# Side-chain swaps in a nanobody against CbpM

Our target was the chaperone modulator CbpM from Oxalobacteraceae, possibly a single domain of it: MEIEDAIESGQSGICTIEEIAKASGLSLAEVQALVDFGLLVPLDELIEPARFHKDYVRTAVVARRLRDDFELDARGVAVALMLMQRIDALEEELRTRR

Our starting nanobody, numbered sequentially rather than by an antibody scheme, was this: EVQLVESGGGLVQPGGSLRLSCAASGGTSRASFMGWFRQAPGKEREFVAAIFEAIGATAYADSVKGRFTISADNSKNTAYLQMNSLKPEDTAVYYCAKYSLSGSEDWGQGTLVTVSS

In silico complex, binder last:
Amino acid sequence: MEIEDAIESGQSGICTIEEIAKASGLSLAEVQALVDFGLLVPLDELIEPARFHKDYVRTAVVARRLRDDFELDARGVAVALMLMQRIDALEEELRTRR
Amino acid sequence: EVQLVESGGGLVQPGGSLRLSCAASGGTSRASFMGWFRQAPGKEREFVAAIFEAIGATAYADSVKGRFTISADNSKNTAYLQMNSLKPEDTAVYYCAKYSLSGSEDWGQGTLVTVSS
């Protein structure tokens, strides 16, 4: 119920696949592929239509740049993003253990 | 939070060379890549070259392949664009940008390259 109000306000930090596509420059199919690869994780897998943290717009922007700058196909983009996420996680782990 | 400063632009004759630098400060992630883009008057901004800094993987627009070389010095947090065999068509403002998953998109202020006799 509040999801539609939050989307209309643009201030909730929640967005749809359509909003991610529009904000990133990816097609709907390309954003869906990121979801299918587990790179975009919906807030609640049981609720339709799916909703996502607005931070995932950033992930989609990086995906578009990888596609365009490095001429990667969907699988290449997914692998690159997974490795980038893993590097970020390891760097965070190192900071917290110091 | 990341600040990018381009340098090295200027006036050069056709066939000449220039080396652009993009120094980053305040960077937070090794999982990032830098790109060079350019915009000529009245035209849309276009991709020139990119480098994934940690592994040195590079990519180039077809229009600059064989003439431009992107590189990085991770110890100085700096990317370079070596531009050889410059043509009048290369005249543009050159911008660098850095992309990471957890940071904001950062762009430099641009540096003008003019190729003219």

Every structure and outcome here was computed, and none was confirmed by experiment.

## F33Y

We began with one swap in the binder's CDR1, F33Y. The predicted outcome for binding was essentially no change.

The phenylalanine had rested against the target's V62, R65, L66, F70 and M84. Tyrosine added a hydroxyl, hydrogen-bonded to the target's D69 and the backbone of R65, and packed against D69, but it let go of V62 and M84. New polar contacts seem to have roughly paid for lost hydrophobic ones. The starting design remained the incumbent, our best so far.

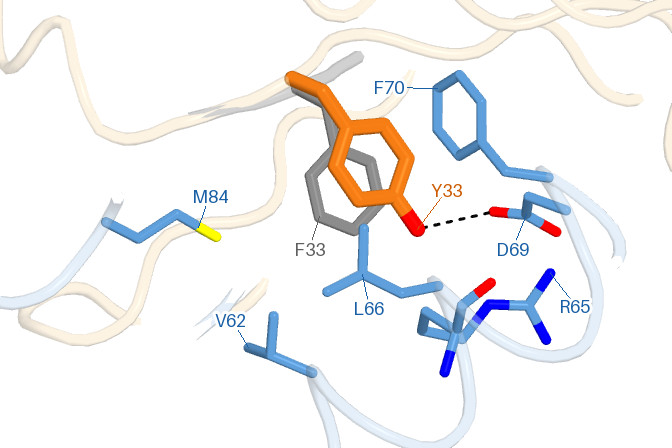
F33Y with target V62, R65, L66, D69, F70 and M84, showing the old side chain in gray, the new one in orange and target residues in blue. Each close-up shows one of several predicted models, with close polar atoms joined by dashes; the description keeps to bonds found in a majority of the models.

## F33Y and A57W

With F33Y and the CDR2 swap A57W, the binder was predicted to grip the target far better.

Y33 made the same contacts as before, so let's look at position 57. Alanine had only grazed the target's F70, whereas tryptophan spread across F70, L72 and A80. Nearby, the binder's I55 picked up target L83, although its S100 lost a backbone hydrogen bond to target R58. Since F33Y alone had been neutral, we can reasonably credit the large ring covering a hydrophobic patch, at least alongside Y33. Both swaps went into the new incumbent.

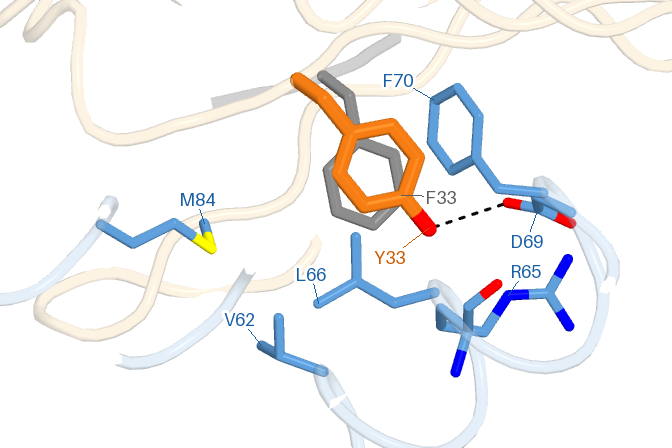
F33Y in this variant, with target V62, R65, L66, D69, F70 and M84.

## S104G

Versus the incumbent, S104G in CDR3 was predicted to bind better.

The serine had made no lasting contact, and glycine merely brushed the target's R58 and V62. The gains appeared elsewhere, as hydrogen bonds from binder S29 to target D88, from binder Y33 to the backbone of target L66, and from the backbone of binder S102 to target R58. Glycine allows backbone shapes that other residues resist, so perhaps it let the loop settle more comfortably. This swap was carried forward.

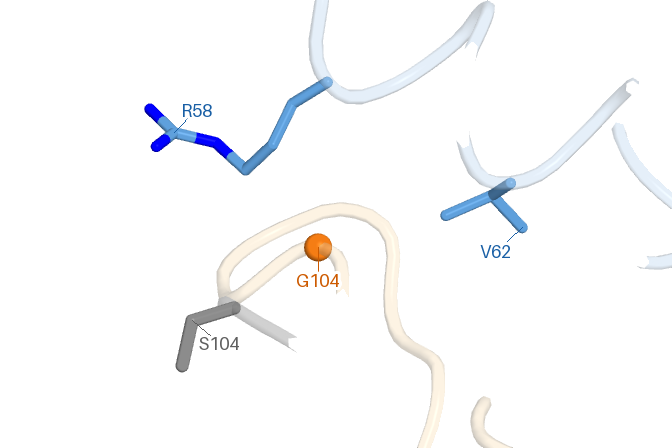
S104G beside target R58 and V62.

## I51L and S100Y

Next came two swaps, I51L in CDR2 and S100Y in CDR3. The predicted outcome for binding was a steep decline.

The binder's I51 had lightly touched target F70, and its S100 had done the same with target V62 and M84. The variant could not be placed reliably, so we had no new contacts to read. Tyrosine may have been too bulky there, or leucine may have disturbed CDR2. Neither swap was kept.

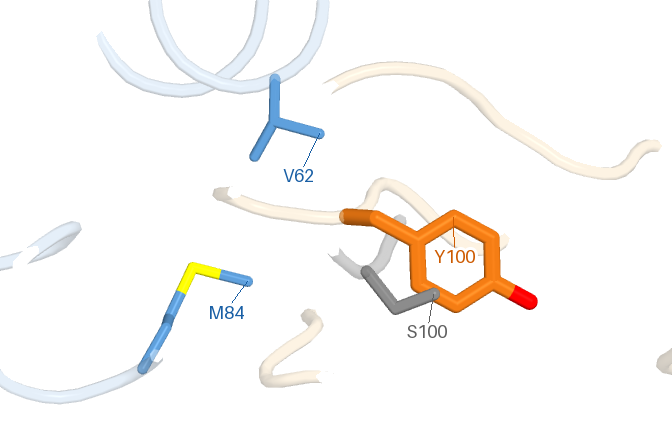
S100Y near target V62 and M84, with the variant laid onto the earlier design's pose.

## G103N

With G103N in CDR3, the binder was expected to grip the target about the same.

Glycine and asparagine alike only skimmed the target's R58. The binder's F52 gained a contact with target L66, to no evident benefit. Position 103 apparently sat at the rim, with room for a side chain but little for it to do. The incumbent stayed.

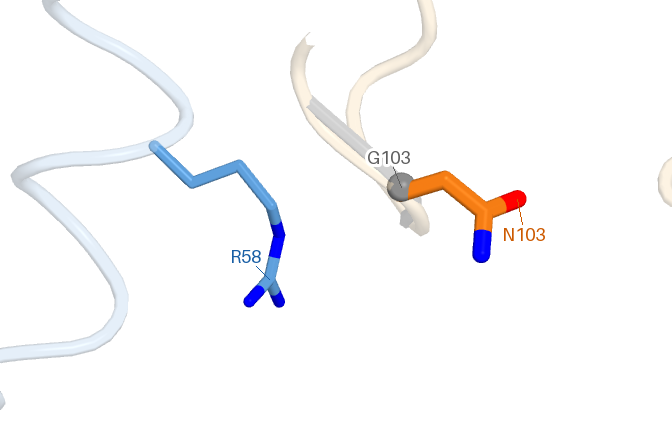
G103N next to target R58.

## R30S, F52W and G103R

Against the incumbent, the variant with R30S, F52W and G103R bound better in the prediction.

In CDR1, serine kept the backbone hydrogen bond to the target's E91 and added one through its side chain. In CDR2, phenylalanine had lain against target F70 and M84, while tryptophan lay against A80 and M84. The new arginine hardly reached target R58. Elsewhere, binder Y33 exchanged packing on target R65 for M84, binder E105 met target V61, and binder A31 and I55 each lost a contact.

The contacts made positions 30 and 52 the likelier contributors, but no variant separated them. All three swaps entered the incumbent.

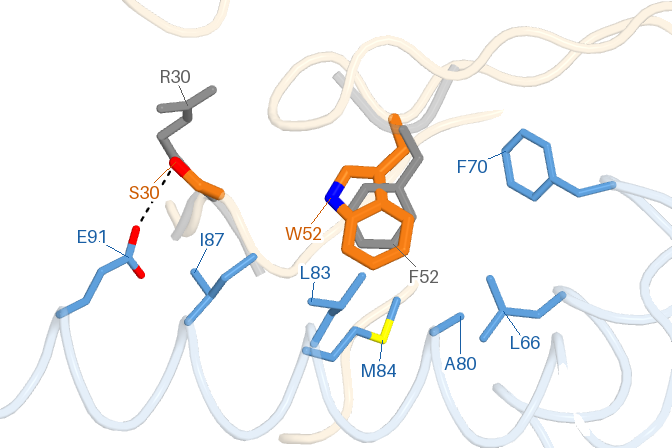
F52W and R30S with target L66, F70, A80, L83, M84, I87 and E91.

## Y33R, I51V and G104I

The binder then received Y33R, I51V and G104I. The computed result was a large drop in binding.

No trustworthy pose emerged, so consider what was removed. Y33 had packed against the target's L66, D69, F70 and M84 while hydrogen-bonding along the helix, and a flexible, charged arginine would plausibly fill that site poorly. Isoleucine also replaced the helpful glycine at 104, and valine shortened a residue that had just grazed target F70. We could not divide the blame, and the incumbent stood.

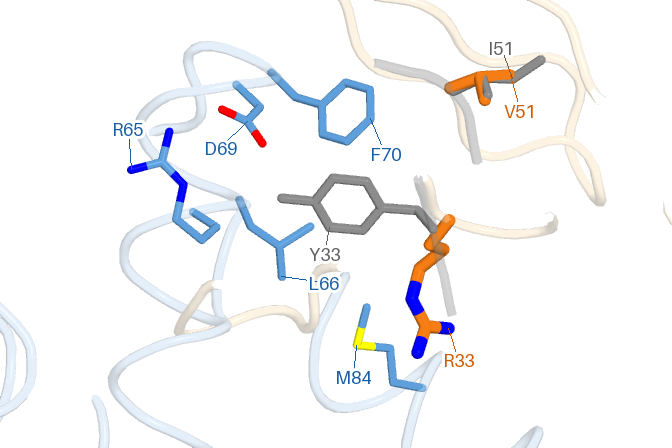
Y33R and I51V near target R65, L66, D69, F70 and M84, with the variant laid onto the earlier design's pose.

## L101E

With L101E alone, the binder's predicted grip was far worse.

This CDR3 leucine had nestled among the target's T59, V62, M84 and Q85. With glutamate, the binder found no dependable position on the target. The likely reason was the cost of burying a charge: a carboxylate would have to shed water to sit against valine and methionine, with little in return. The incumbent kept its leucine.

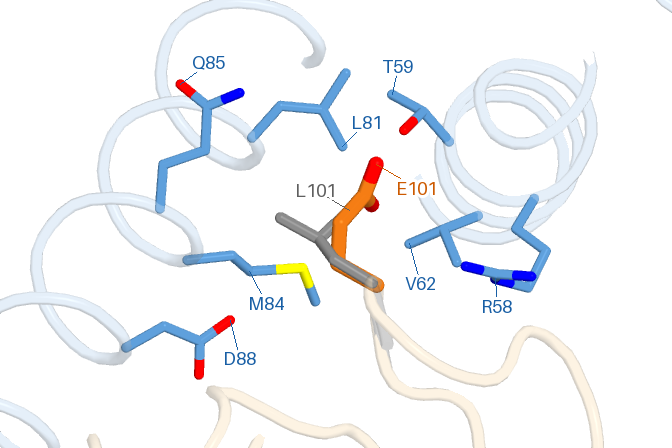
L101E among target T59, V62, M84, Q85 and their neighbours, with the variant laid onto the earlier design's pose.

## S29H, Y99W and G104V

Compared with the incumbent, a variant carrying S29H, Y99W and G104V was predicted to bind far worse.

The binder's S29 had hydrogen-bonded to target D88 and E91, its Y99 had leaned on target R65, and its G104 had brushed target R58 and V62. Every swap added bulk, so crowding was a plausible cause, but the modelled complex was too uncertain to show where. All three were dropped.

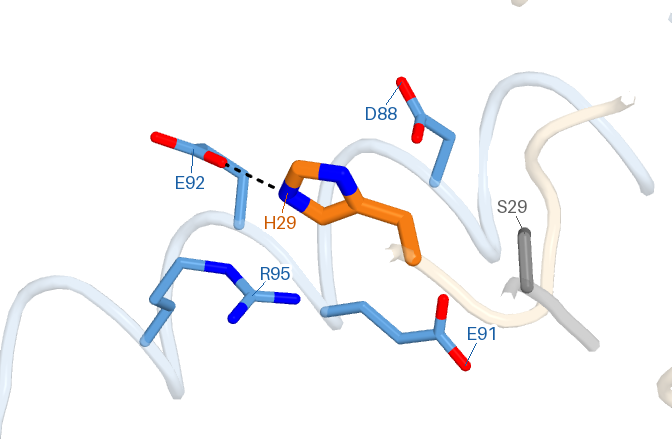
S29H with target D88, E91, E92 and R95.

## Y99S

A single swap followed in CDR3, Y99S. The outcome for predicted binding was a sharp decline.

Tyrosine had packed against the target's R65, and serine hydrogen-bonded to it instead. The binder's E105 also gained packing on that arginine and a salt bridge with target R64. You might have expected those polar contacts to compensate, but near the surface they compete with water. A broad ring against the arginine was apparently worth much more, and Y99 stayed.

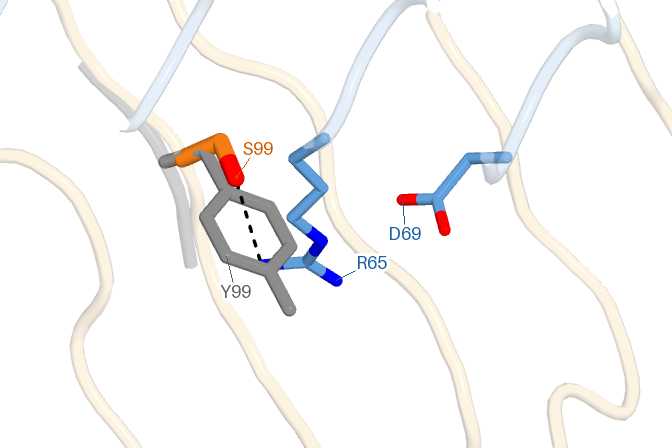
Y99S beside target R65 and D69.

## W57A and S102W

With W57A and S102W, the modelled binder gripped the target worse.

Returning to alanine gave up the packing across the target's F70, L72 and A80, leaving a faint touch on F70. In CDR3, S102 had made a backbone hydrogen bond to target R58, which the tryptophan only skimmed. The result fitted our earlier reading of W57, though either loss could have contributed. The incumbent was unchanged.

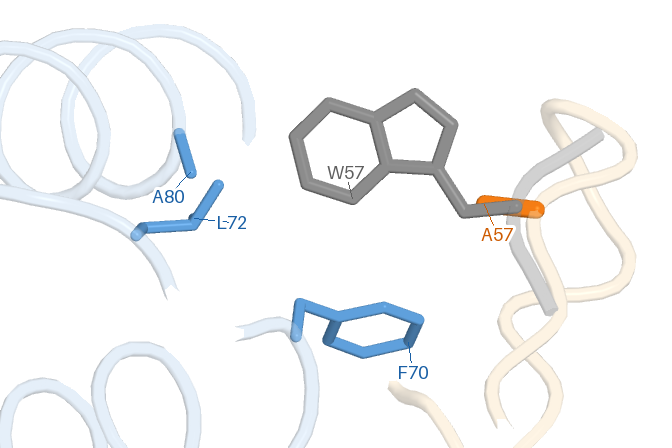
W57A with target F70, L72 and A80.

## W52I, W57M and R103Y

Versus the incumbent, W52I, W57M and R103Y together were computed to bind far worse.

Between them, the tryptophans had covered the target's F70, L72, A80 and M84. Isoleucine and methionine reached only F70, and the binder's Y33 lost target M84 too. Tyrosine at 103 stayed as marginal to target R58 as arginine had been. That suggested CDR2 needed breadth as well as hydrophobicity, although these swaps were not tested separately. None was carried forward.

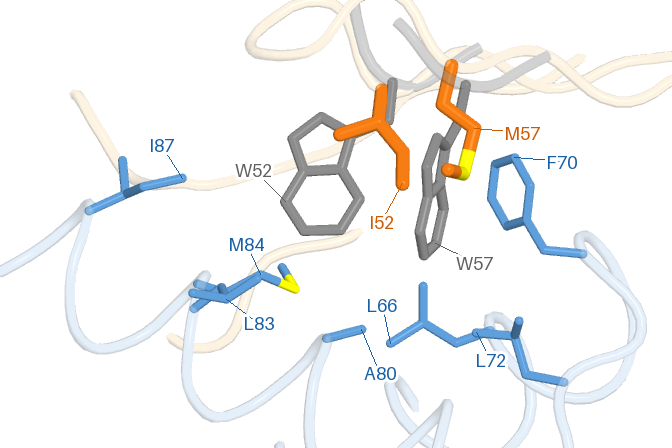
W52I and W57M with target L66, F70, L72, A80, L83, M84 and I87.

## Y33F, R103I and E105L

Here the swaps were Y33F, R103I and E105L. The predicted effect on binding was a large decline.

Phenylalanine still packed against the target's L66, F70 and M84, but tyrosine's hydrogen bonds were gone. Position 103 remained peripheral, and position 105 moved from target V61 to R65. Despite new contacts from the binder's W52 and Y99, CDR1 loosened: S30 lost its backbone bond to target E91, and A31 left target M84 and I87.

Remember that phenylalanine and tyrosine had been about equal in the starting design, so we could not simply blame the missing hydroxyl. The incumbent held.

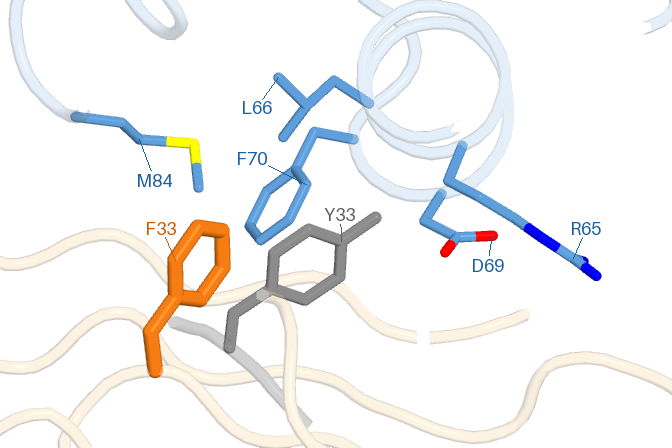
Y33F with target R65, L66, D69, F70 and M84.

## S30P and L101T

With S30P and L101T, the binder was predicted to hold the target far more weakly.

Proline, which has neither a backbone NH nor a hydroxyl, rested against the target's E91 without serine's hydrogen bonds. Threonine, shorter and more polar than leucine, kept target M84 but lost T59, V62 and Q85. The binder's S29, Y33 and W57 each lost a contact as well. Either swap could have done the damage, and neither was retained.

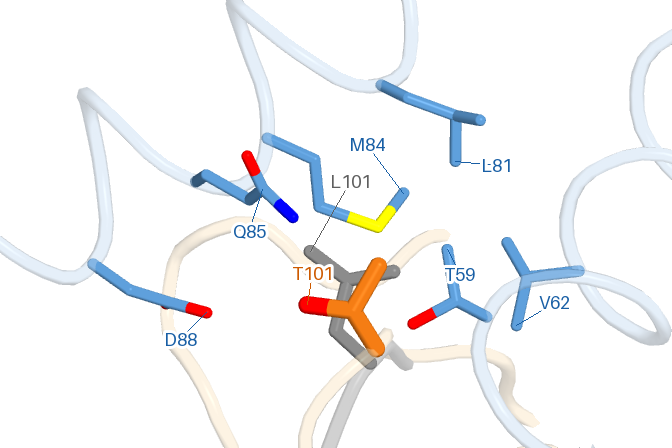
L101T with target T59, V62, L81, M84, Q85 and D88.

## S30T and Y99P

Set against the incumbent, S30T with Y99P was expected to bind far worse.

Threonine lost the hold on the target's E91, and proline left target R65, merely grazing V62 and M84. The whole binder shifted. Its S32, W52 and S100 found new contacts, but its A31 came off target M84 and I87, and its Y33 lost the bond to the backbone of target R65. Proline may have reshaped CDR3, so we could not judge threonine on its own. The incumbent remained.

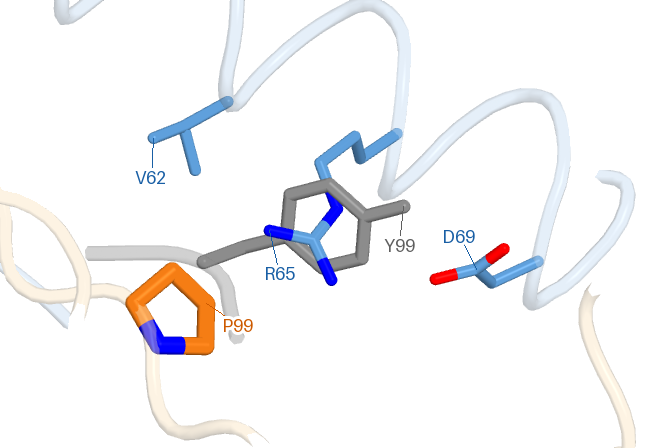
Y99P near target V62, R65 and D69.

## S30G, A31V and Y99L

The binder was given S30G, A31V and Y99L. The outcome, as predicted, was a heavy loss of binding.

Glycine no longer held the target's E91, and valine made no steady contact where alanine had fitted against target M84 and I87. Leucine did pack against target V62 and R65, and binder E105 formed a salt bridge with that arginine. However, binder Y33 lost its bonds to the target backbone, and binder A50 left target F70. A dislodged CDR1 seemed a likely cause, though the missing ring at 99 may also have mattered. These swaps were discarded.

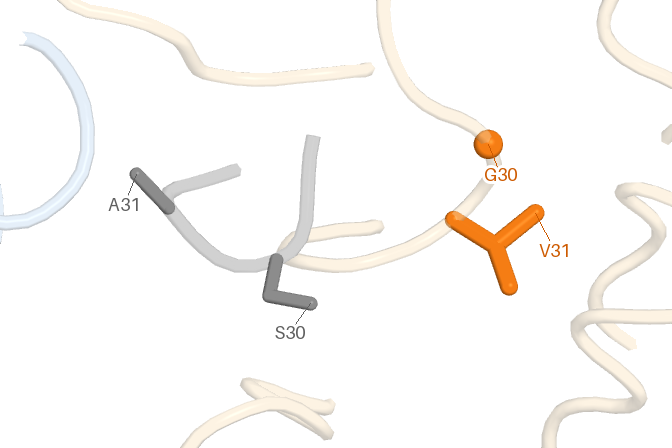
A31V and S30G, with the old binder laid onto the new pose and no target residue close enough to draw.

## R30S, F33Y, F52W, A57W, G103R and S104G together

That left us with the overall best design, which carried these six swaps. It had a confidently modelled interface and was predicted to bind far better than the start.

Its sequence was: EVQLVESGGGLVQPGGSLRLSCAASGGTSSASYMGWFRQAPGKEREFVAAIWEAIGWTAYADSVKGRFTISADNSKNTAYLQMNSLKPEDTAVYYCAKYSLSRGEDWGQGTLVTVSS

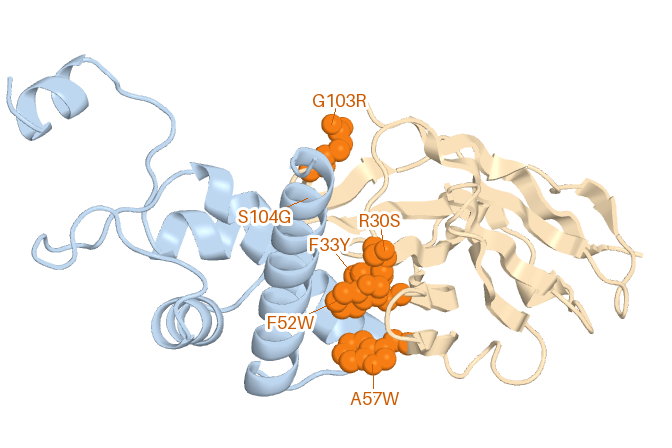
The whole final complex, with the target pale blue, the binder pale orange and the side chains that differ from the start as orange spheres.

So what did CbpM want from a binder? The predictions favored broad aromatic cover of its hydrophobic surface, most clearly W57 over target F70, L72 and A80, accompanied by W52 over target A80 and M84. They favored a ring at binder position 33, where tyrosine also bonded to target D69 and the helix backbone. In CDR3, single swaps supported Y99 against target R65 and the hydrophobic L101 among target T59, V62, M84 and Q85.

Around that core, the favored design used small residues: S29 and S30 hydrogen-bonding to the target's acidic D88 and E91 patch, A31 tucked against target M84 and I87, and glycine at binder position 104. Binder position 103 looked tolerant.

The predictions argued most directly against a negative charge at binder position 101 and a small polar residue at 99. Less certainly, because those swaps came in groups, they also argued against shrinking the CDR2 tryptophans, adding bulk at 100 or 104, placing proline at 30 or 99, and disturbing the small residues of CDR1.